The target is a GNAT family N-acetyltransferase from Hyphomicrobiales.

Target sequence: MRRDPLMHDMLMSIPKQTDNEAVQGWIERRRKETGGLFRVIASAETGAAVGFIQIGEVHHHNRIAHGGLAVSHHIQGKGLGRAAMSMIVQLGREELGLRKLMAEIRDDNFASIKLHLAAGYRIIGTMEQHFVDTKGDAHNVLLLERIL

Starting minibinder sequence: MKKIGYLLVEDPDDPSRLLAVKVEVSREDPGKTLEFRFRTPSGKTVVVEASPRPDPSGDGEEIPIPVLRIVVEED

The predicted pose of the binder on its target:
């Protein structure tokens, strides 16, 4: 499953049409792929998709899962990222009954790292050469966690 | 002075979506309950009241996340 560095590309695949059926179909496919929850973030002003949050890889007995988010860099400031992170925590706790959230972040994604640390996550390790991008280059991935 | 931020609220018309609401807040009245109004893409009016959250630590080192009360008005 793709993580934070690839979620911007997933935003580009969101249907741009206002047709509700096309958007709903895309959402359902993403939800099935994650096994948890998936929410598109849309601008209240324009209706345009500007990001998403997801929780997947849910371990039901242990009540832990992996969270991820992506927000468009065209949105002013870092406030949307903070709001998205708060919503992941809220939905993970309230909708899925989770006890802990995990995140996997490329070690060169400084903005995402800072966002997660500010949201109470802590870095627990580095998974070396864990992600291979579309050019075939391997990247280190930090593993982070937050108790809910 | 006013700051620009964002609130995420569940879309009352589509539970698979979150609506990003741009908000302006003033630091001149930090203890004040604020009200924001916006329309969803479907035309429903959403009213969000943001109240100050008590600081449980008492340190005051960070601005607490406000408590939100959300009411959907139907057309």
């Amino acid at each position: 499953m793709r993580r934070d560095p690839l979620m911007h590309d997933m935003l580009m695949s969101i249907p741009k049409q206002t047709d509700n059926e096309a958007v709903q179909g895309w959402i359902e496919r993403r939800r099935k792929e994650t096994g948890g929850l998936f929410r598109v973030i849309a601008s209240a002003e324009t209706g345009a998709a500007v990001g998403f949050i997801q929780i997947g890889e849910v371990h039901h007995h242990n009540r832990i899962a992996h969270g991820g988010l992506a927000v468009s860099h065209h949105i002013q400031g870092k406030g949307l990222g903070r709001a998205a992170m708060s919503m992941i925590v809220q939905l993970g706790r309230e909708e899925l009954g989770l006890r802990k959230l995990m995140a996997e972040i490329r070690d060169d994604n400084f903005a995402s790292i800072k966002l997660h640390l500010a949201a109470g996550y802590r870095i627990i390790g580095t998974m070396e050469q864990h992600f291979v991008d579309t050019k075939g280059d391997a990247h280190n991935v930090l593993l982070l966690e937050r108790i809910l | 002075m006013k700051k620009i931020g964002y609130l995420l609220v569940e879309d009352p018309d589509d539970p698979s979506r979150l609506l990003a609401v741009k908000v302006e807040v003033s630091r001149e009245d930090p203890g004040k309950t604020l009200e924001f109004r916006f329309r969803t893409p479907s035309g429903k009016t959403v009213v969000v009241e943001a109240s100050p959250r008590p600081d449980p630590s008492g340190d005051g080192e960070e601005i607490p996340i406000p408590v939100l009360r959300i009411v959907v008005e139907e057309d």

All structures and binding changes here are computed predictions, not laboratory measurements.

Problem: Each variant is compared with the template, the best binder so far, which at first is the starting design. What happens when its Leu8 changes to Tyr, Asp14 to Leu and Arg17 to Ala?

Solution: The predicted effect is strongly negative, and no reliable complex forms. In the template, Leu8 sits on the first strand against the target's Ile41, Leu80, Ala83, Ala84 and Met87. Tyrosine may be too bulky and polar for this patch, though the other mutations could contribute: Asp14 grazes the target's Gln24, and Arg17 rests on its Ala42.

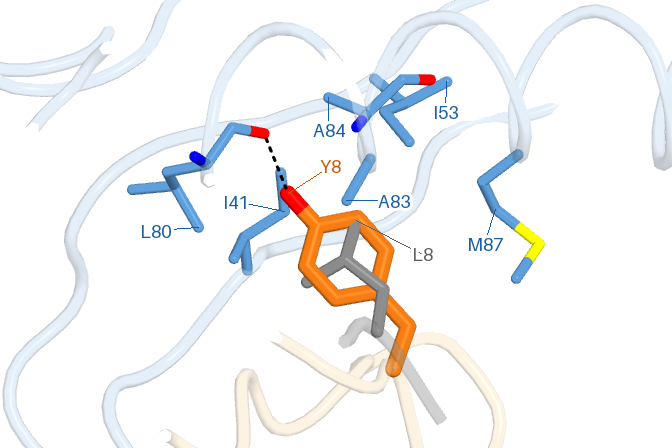
Leu8 to Tyr near Ile41, Leu80 and Met87, with the old side chain gray, the new one orange and target residues blue. The close-ups each come from a single predicted structure, whose polar contacts are dashed; the text goes by what most predictions agree on, which may be fewer bonds.

Problem: How does the binder respond to Tyr6 to Glu and Ser16 to Asp?

Solution: It ranks far lower, with no dependable pose. Tyr6, on the first strand, covers the target's Ile75, Gly79 and Leu80, while the loop residue Ser16 touches its Ile27 and pairs backbones with its Val40. Both mutations bring negative charge to nonpolar surfaces, which is probably costly.

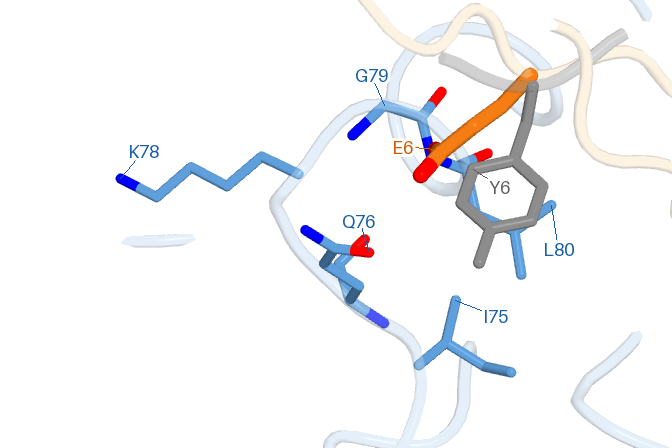
Tyr6 to Glu near the target's Ile75, Gly79 and Leu80, with the variant overlaid on the template's pose.

Problem: What comes of Glu10 to Trp with Arg17 to Ala?

Solution: The predicted effect is negative, and the pose becomes uncertain. Replacing Glu10 removes a like charge near the target's Glu95, but tryptophan may be too large here. Alanine also offers less than Arg17 to the target's Ala42, so either mutation could be responsible.

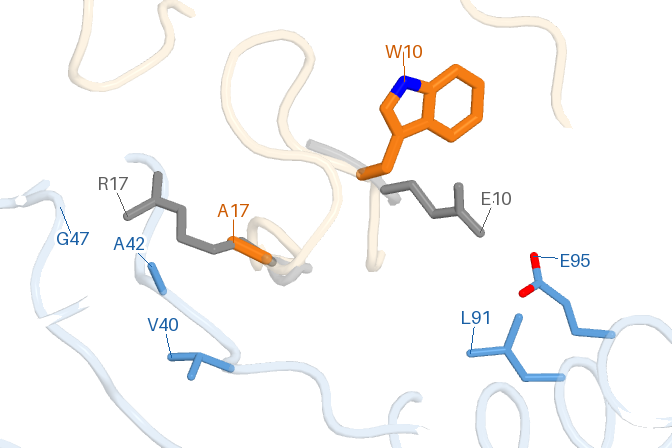
Arg17 to Ala and Glu10 to Trp, with the target's Val40, Ala42, Leu91 and Glu95.

Problem: What do Tyr6 to Phe and Arg39 to Lys do to the binder?

Solution: The ranking holds steady, and the template stays. Phe6 still covers the target's Gly79 and Leu80, though no longer Ile75, suggesting that the ring matters more than the hydroxyl. The binder's Arg39 only brushes the target's Ala44, and lysine makes no lasting contact.

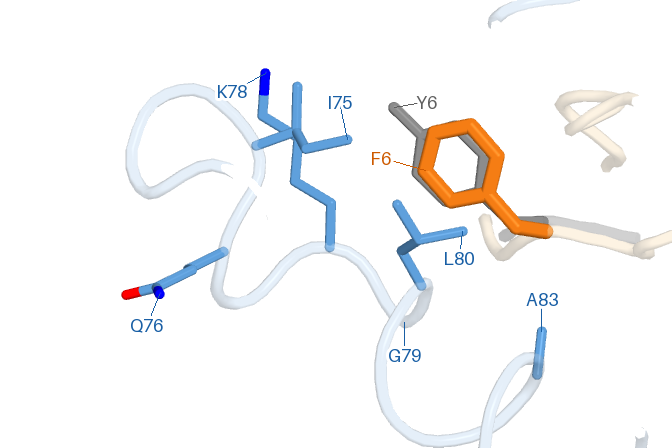
Tyr6 to Phe beside the target's Ile75, Gly79 and Leu80.

Problem: How do the loop mutations Ser57 to Leu and Pro64 to Gln fare?

Solution: The variant ranks higher and becomes the template. Neither original residue holds a steady contact. Now Leu57 lies against the target's helical Lys114 and Ala118, Gln64 packs and hydrogen-bonds with its Arg82, and the binder's unchanged Asp55 gains a salt bridge to that arginine. Together these plausibly add a second anchor beside the strands.

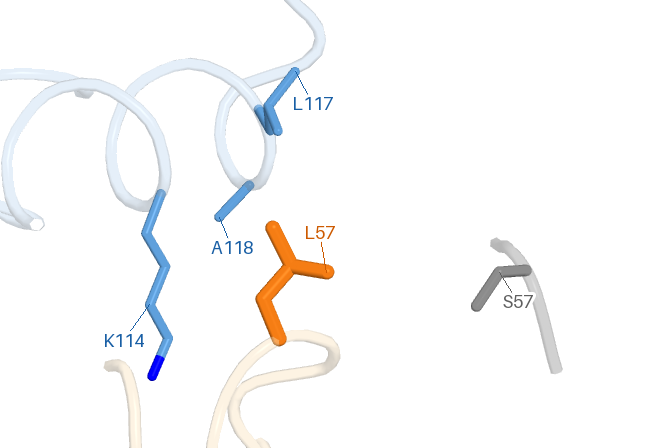
Ser57 to Leu near the target's Lys114, Leu117 and Ala118, with the old binder overlaid on the new pose.

Problem: What follows from Gly5 to Glu and Tyr6 to His on the first strand?

Solution: The predicted effect is sharply negative, leaving no credible pose. In this template, Tyr6 touches the target's Ile75, Gly77 and Leu80 and hydrogen-bonds to the backbone of its Gln76. Smaller, more polar histidine may cover this surface poorly. Gly5 only skims the target's Lys78, but a side chain there could also interfere.

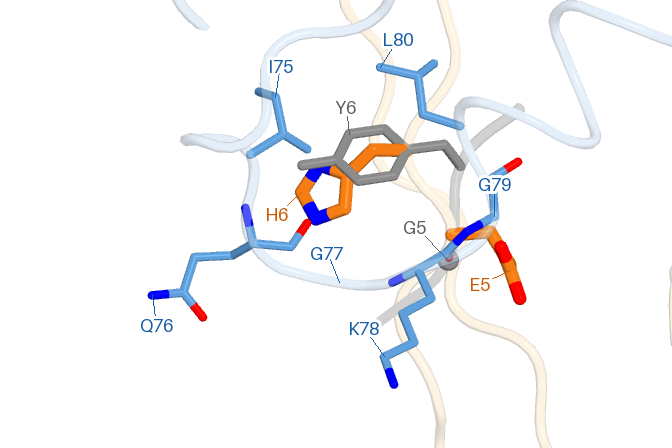
Tyr6 to His and Gly5 to Glu near the target's Ile75, Lys78 and Leu80, with the variant overlaid on the template's pose.

Problem: Where do Leu8 to Ile, Glu10 to Gln and Arg17 to Asn leave the binder?

Solution: It ranks about the same and is set aside. Ile8 keeps leucine's hydrophobic partners, Gln10 replaces the like-charge pairing with a hydrogen bond to the target's Glu95, and Asn17 loses the packing against its Ala42. These changes may be minor, or may cancel.

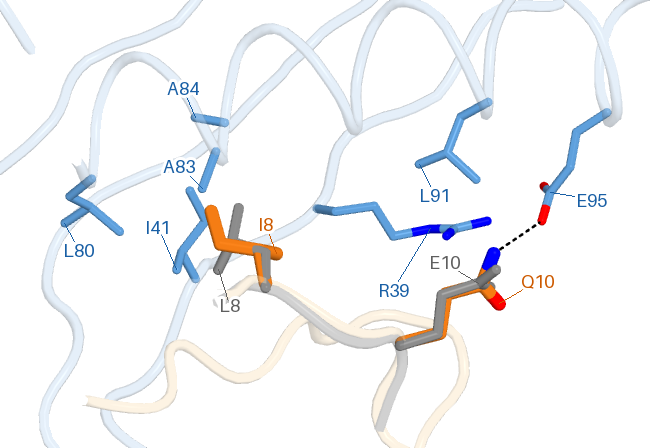
Leu8 to Ile and Glu10 to Gln, with the target's Ile41, Leu80 and Glu95.

Problem: What about Glu10 to Asn with Arg17 to Leu?

Solution: The predicted effect is neutral, so the template stands. Asn10 drops the charge near the target's Glu95 and just reaches its Arg39. Leu17, on the second strand, leans on the target's Thr18 and Val40 instead of Ala42. Removing the apparent repulsion again brings no net gain.

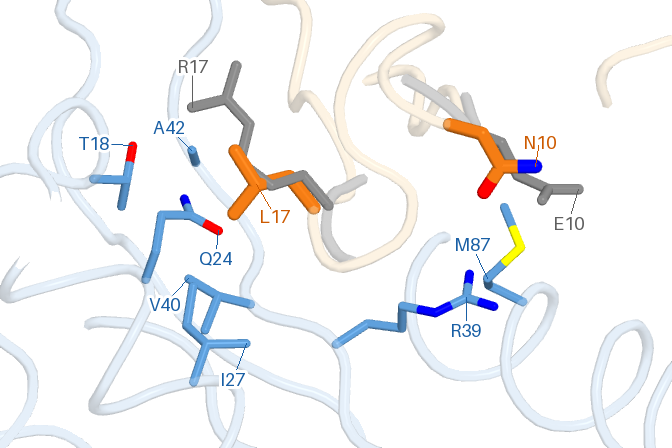
Arg17 to Leu and Glu10 to Asn, with the target's Thr18, Arg39 and Val40.

Problem: What is the result of Ser16 to Ala, Leu18 to Ala and Phe38 to Tyr in the binder?

Solution: The ranking hardly moves, and none is kept. Ala18 gives up leucine's packing with the target's Arg39, Ile41 and Ile53, but retains Met87 and the backbone hydrogen bonds to Val40 and Ala42. Ala16 adds contact with the target's Ile27, and Tyr38 stays on its Ala44. Intact backbone pairing may explain why the lost packing is tolerated.

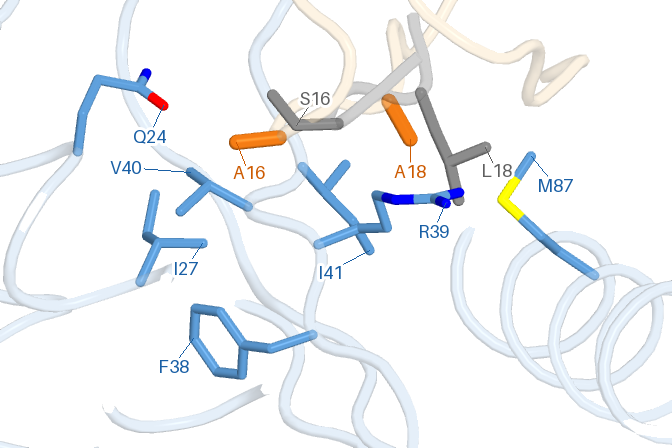
Leu18 to Ala and Ser16 to Ala near the target's Ile27, Val40, Ile41 and Met87.

Problem: How do Leu8 to Val, Pro15 to His and Pro56 to Asp play out?

Solution: The predicted effect is negligible, leaving the template in place. Shorter Val8 reaches only Ala83 and Met87 on the target, so this patch seems to accept a smaller aliphatic residue. His15 preserves the backbone hydrogen bond to the target's Arg39, although Ser16 loses its bond to Val40. Asp56 loses proline's faint contact with the target's Arg82.

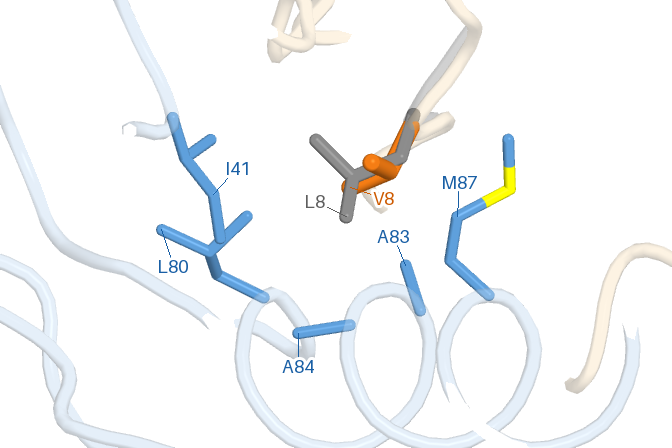
Leu8 to Val facing the target's Ile41, Ala83 and Met87.

Problem: What happens with Ile4 to Ser and Leu57 to Tyr?

Solution: The variant ranks level with the template and is not adopted. Tyr57 keeps the target's Ala118 but loses Lys114, and Ser4 gives up only a glancing contact with its Lys78. Neither position appears to need an exact fit.

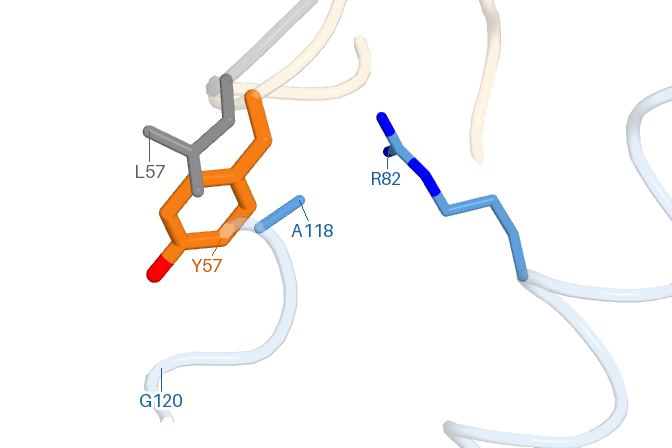
Leu57 to Tyr near the target's Arg82 and Ala118, with the old binder overlaid on the new pose.

Problem: What do Arg17 to Val, Gln64 to His and Ile70 to Val do together?

Solution: The predicted effect is positive, and all three enter the template. The contacts do not explain why. His64 packs and hydrogen-bonds with the target's Arg82 as glutamine does, Val17 has only light contact where arginine rests on the target's Ala42, and position 70 stays off the interface. Valine favors strands, so it may steady the binder itself.

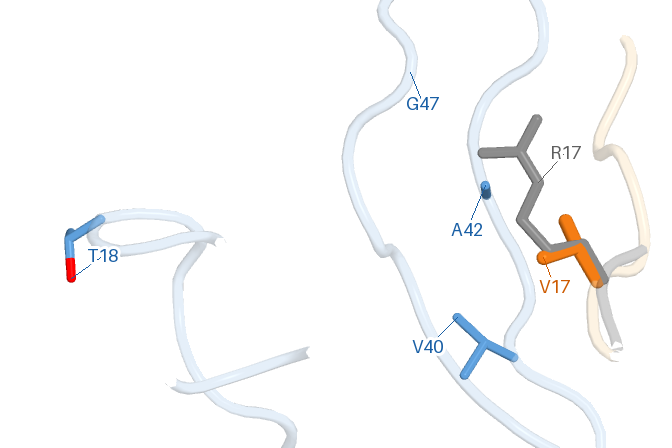
Arg17 to Val beside the target's Thr18, Val40 and Ala42.

Problem: How does the binder take Phe38 to Tyr, Leu57 to Ala and Glu62 to Pro?

Solution: Its rank is essentially unchanged, so the template remains. Ala57 loses leucine's contact with the target's Leu117 and Ala118. Meanwhile Pro62 settles against the target's Gly77, Lys78 and Gly79, Tyr38 sits more firmly on its Ala44, and the binder's Glu10 gains a salt bridge to the target's Arg39. Either these gains offset the loss or Leu57 is dispensable.

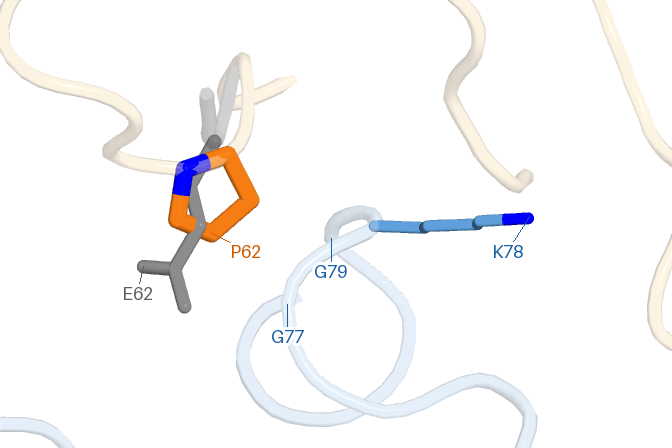
Glu62 to Pro against the target's Gly77, Lys78 and Gly79.

Problem: What is the effect of Ala20 to Thr and Ser26 to Asp?

Solution: This variant ranks higher and takes over as the template. Thr20, on the second strand, keeps alanine's backbone hydrogen bonds to the target's Ala42 and Ala44 and adds packing against its Ile41 and Leu80. Nearby, the binder's Asp14 gains a hydrogen bond to the target's Gln24. Position 26 makes no steady contact, so threonine, which suits strands and fills more space, is the likelier cause.

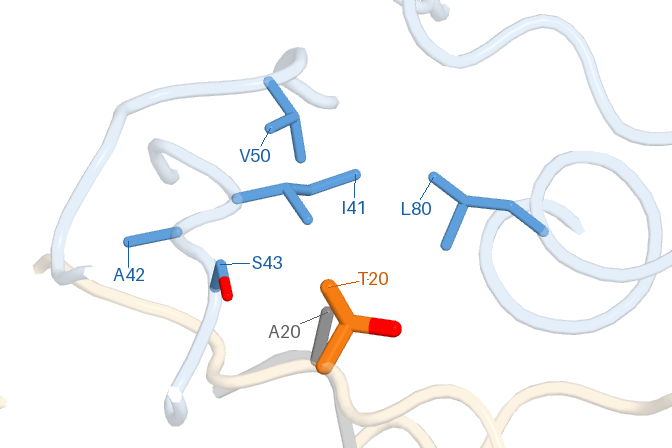
Ala20 to Thr near the target's Ile41, Ala42 and Leu80.

Problem: What happens on changing Thr20 to Ala along with Ile65 to Leu?

Solution: The predicted effect is negative, and Thr20 stays. Alanine keeps the backbone bonds but loses the target's Ile41 and Leu80, while position 65 has no lasting contact with either side chain. This supports a role for threonine's packing, though the second mutation prevents a clean test.

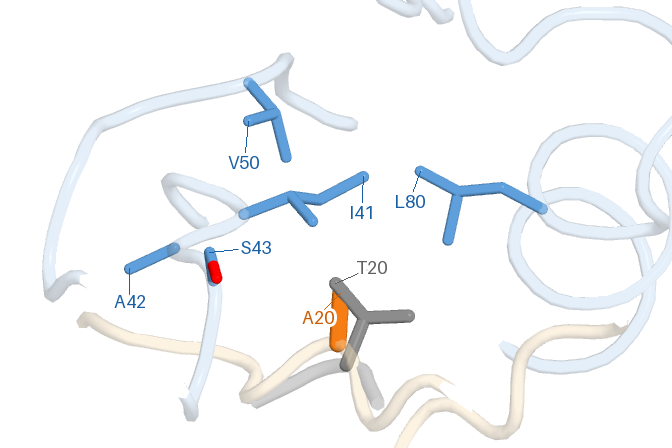
Thr20 to Ala, with the target's Ile41, Ala42 and Leu80.

Problem: How do Leu19 to Pro and Asp55 to Leu affect the design?

Solution: It ranks much lower, with no trustworthy pose. Leu19 touches the target's Ala44 from the strand that pairs with the target, where proline probably distorts the backbone. Leucine at 55 cannot form aspartate's salt bridge with the target's Arg82. Either could account for the drop.

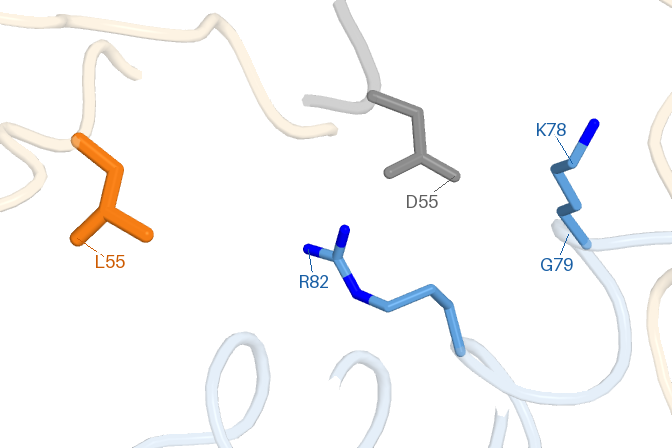
Asp55 to Leu near the target's Lys78 and Arg82, with the variant overlaid on the template's pose.

Problem: And Leu18 to Val with Asp55 to Met?

Solution: The predicted effect is large and negative, and the complex is again uncertain. Leu18 rests against the target's Arg39, Ile41, Ile53 and Met87. Since alanine is tolerated there, losing the Asp55 salt bridge to the target's Arg82 is the stronger suspect, although valine's branched shape could also fit badly.

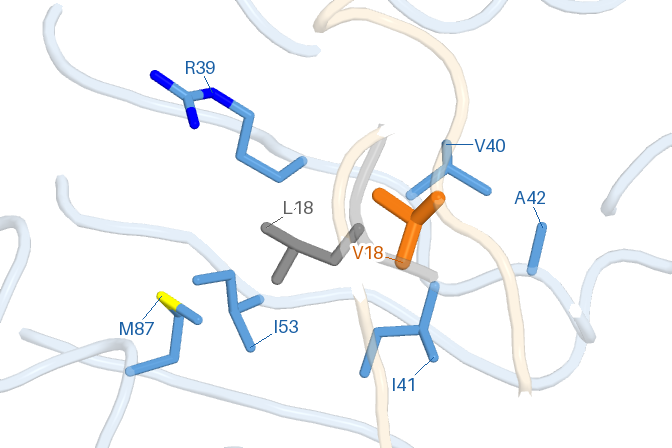
Leu18 to Val near the target's Ile41, Ile53 and Met87, with the variant overlaid on the template's pose.

Problem: What do Leu57 to Ile and Glu62 to Gln bring?

Solution: The variant ranks alongside the template, which is retained. Ile57 matches leucine's contacts with the target's Lys114, Leu115 and Ala118. Gln62 stays against the target's Lys78 and adds a hydrogen bond to its Gly79 backbone, with no evident benefit.

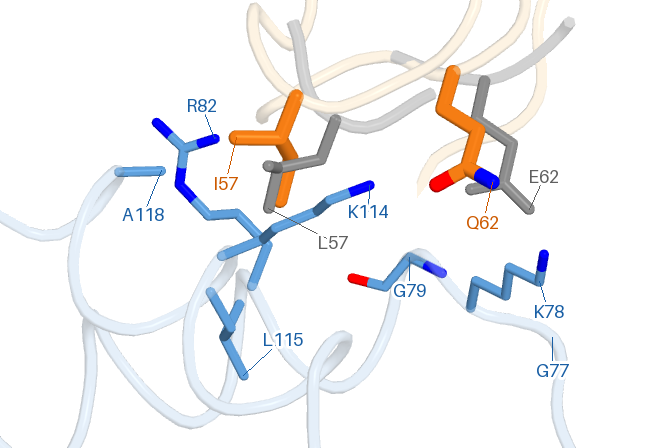
Leu57 to Ile and Glu62 to Gln, with the target's Lys78, Gly79, Lys114 and Ala118.

The best design carries Arg17 to Val, Ala20 to Thr, Ser26 to Asp, Ser57 to Leu, Pro64 to His and Ile70 to Val. It ranks far higher than the start, with a confidently predicted interface.

Final sequence: MKKIGYLLVEDPDDPSVLLTVKVEVDREDPGKTLEFRFRTPSGKTVVVEASPRPDPLGDGEEIHIPVLRVVVEED

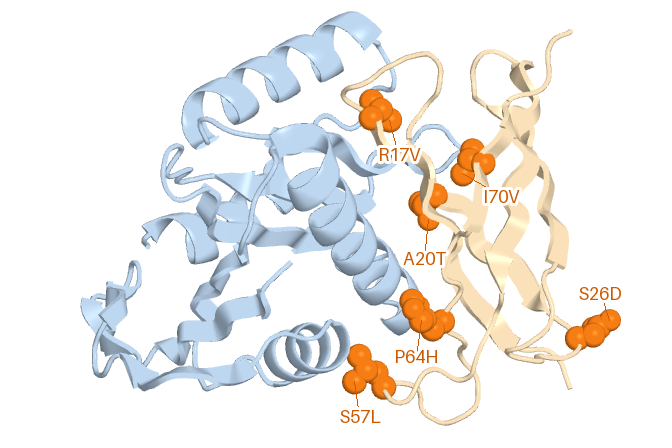
The final complex, with the target pale blue, the binder pale orange and side chains that differ from the start as orange spheres.

The predictions favor a binder that pairs its backbone with the target's Val40, Ala42 and Ala44 through positions 16, 18 and 20, and covers the hydrophobic surface around the target's Ile41, Leu80 and Met87. That suggests Tyr or Phe at binder position 6, an aliphatic residue at 8, Leu or Ala at 18 and Thr at 20. They also favor engaging the target's Arg82 with Asp55 and with His or Gln at 64, while position 57, near the target's Ala118, accepts varied side chains.

The mutations to avoid, each seen only in combination, are Glu or His at 6, bulky aromatics at 8 or 10, charge at 16, proline in the pairing strand and nonpolar replacements for Asp55.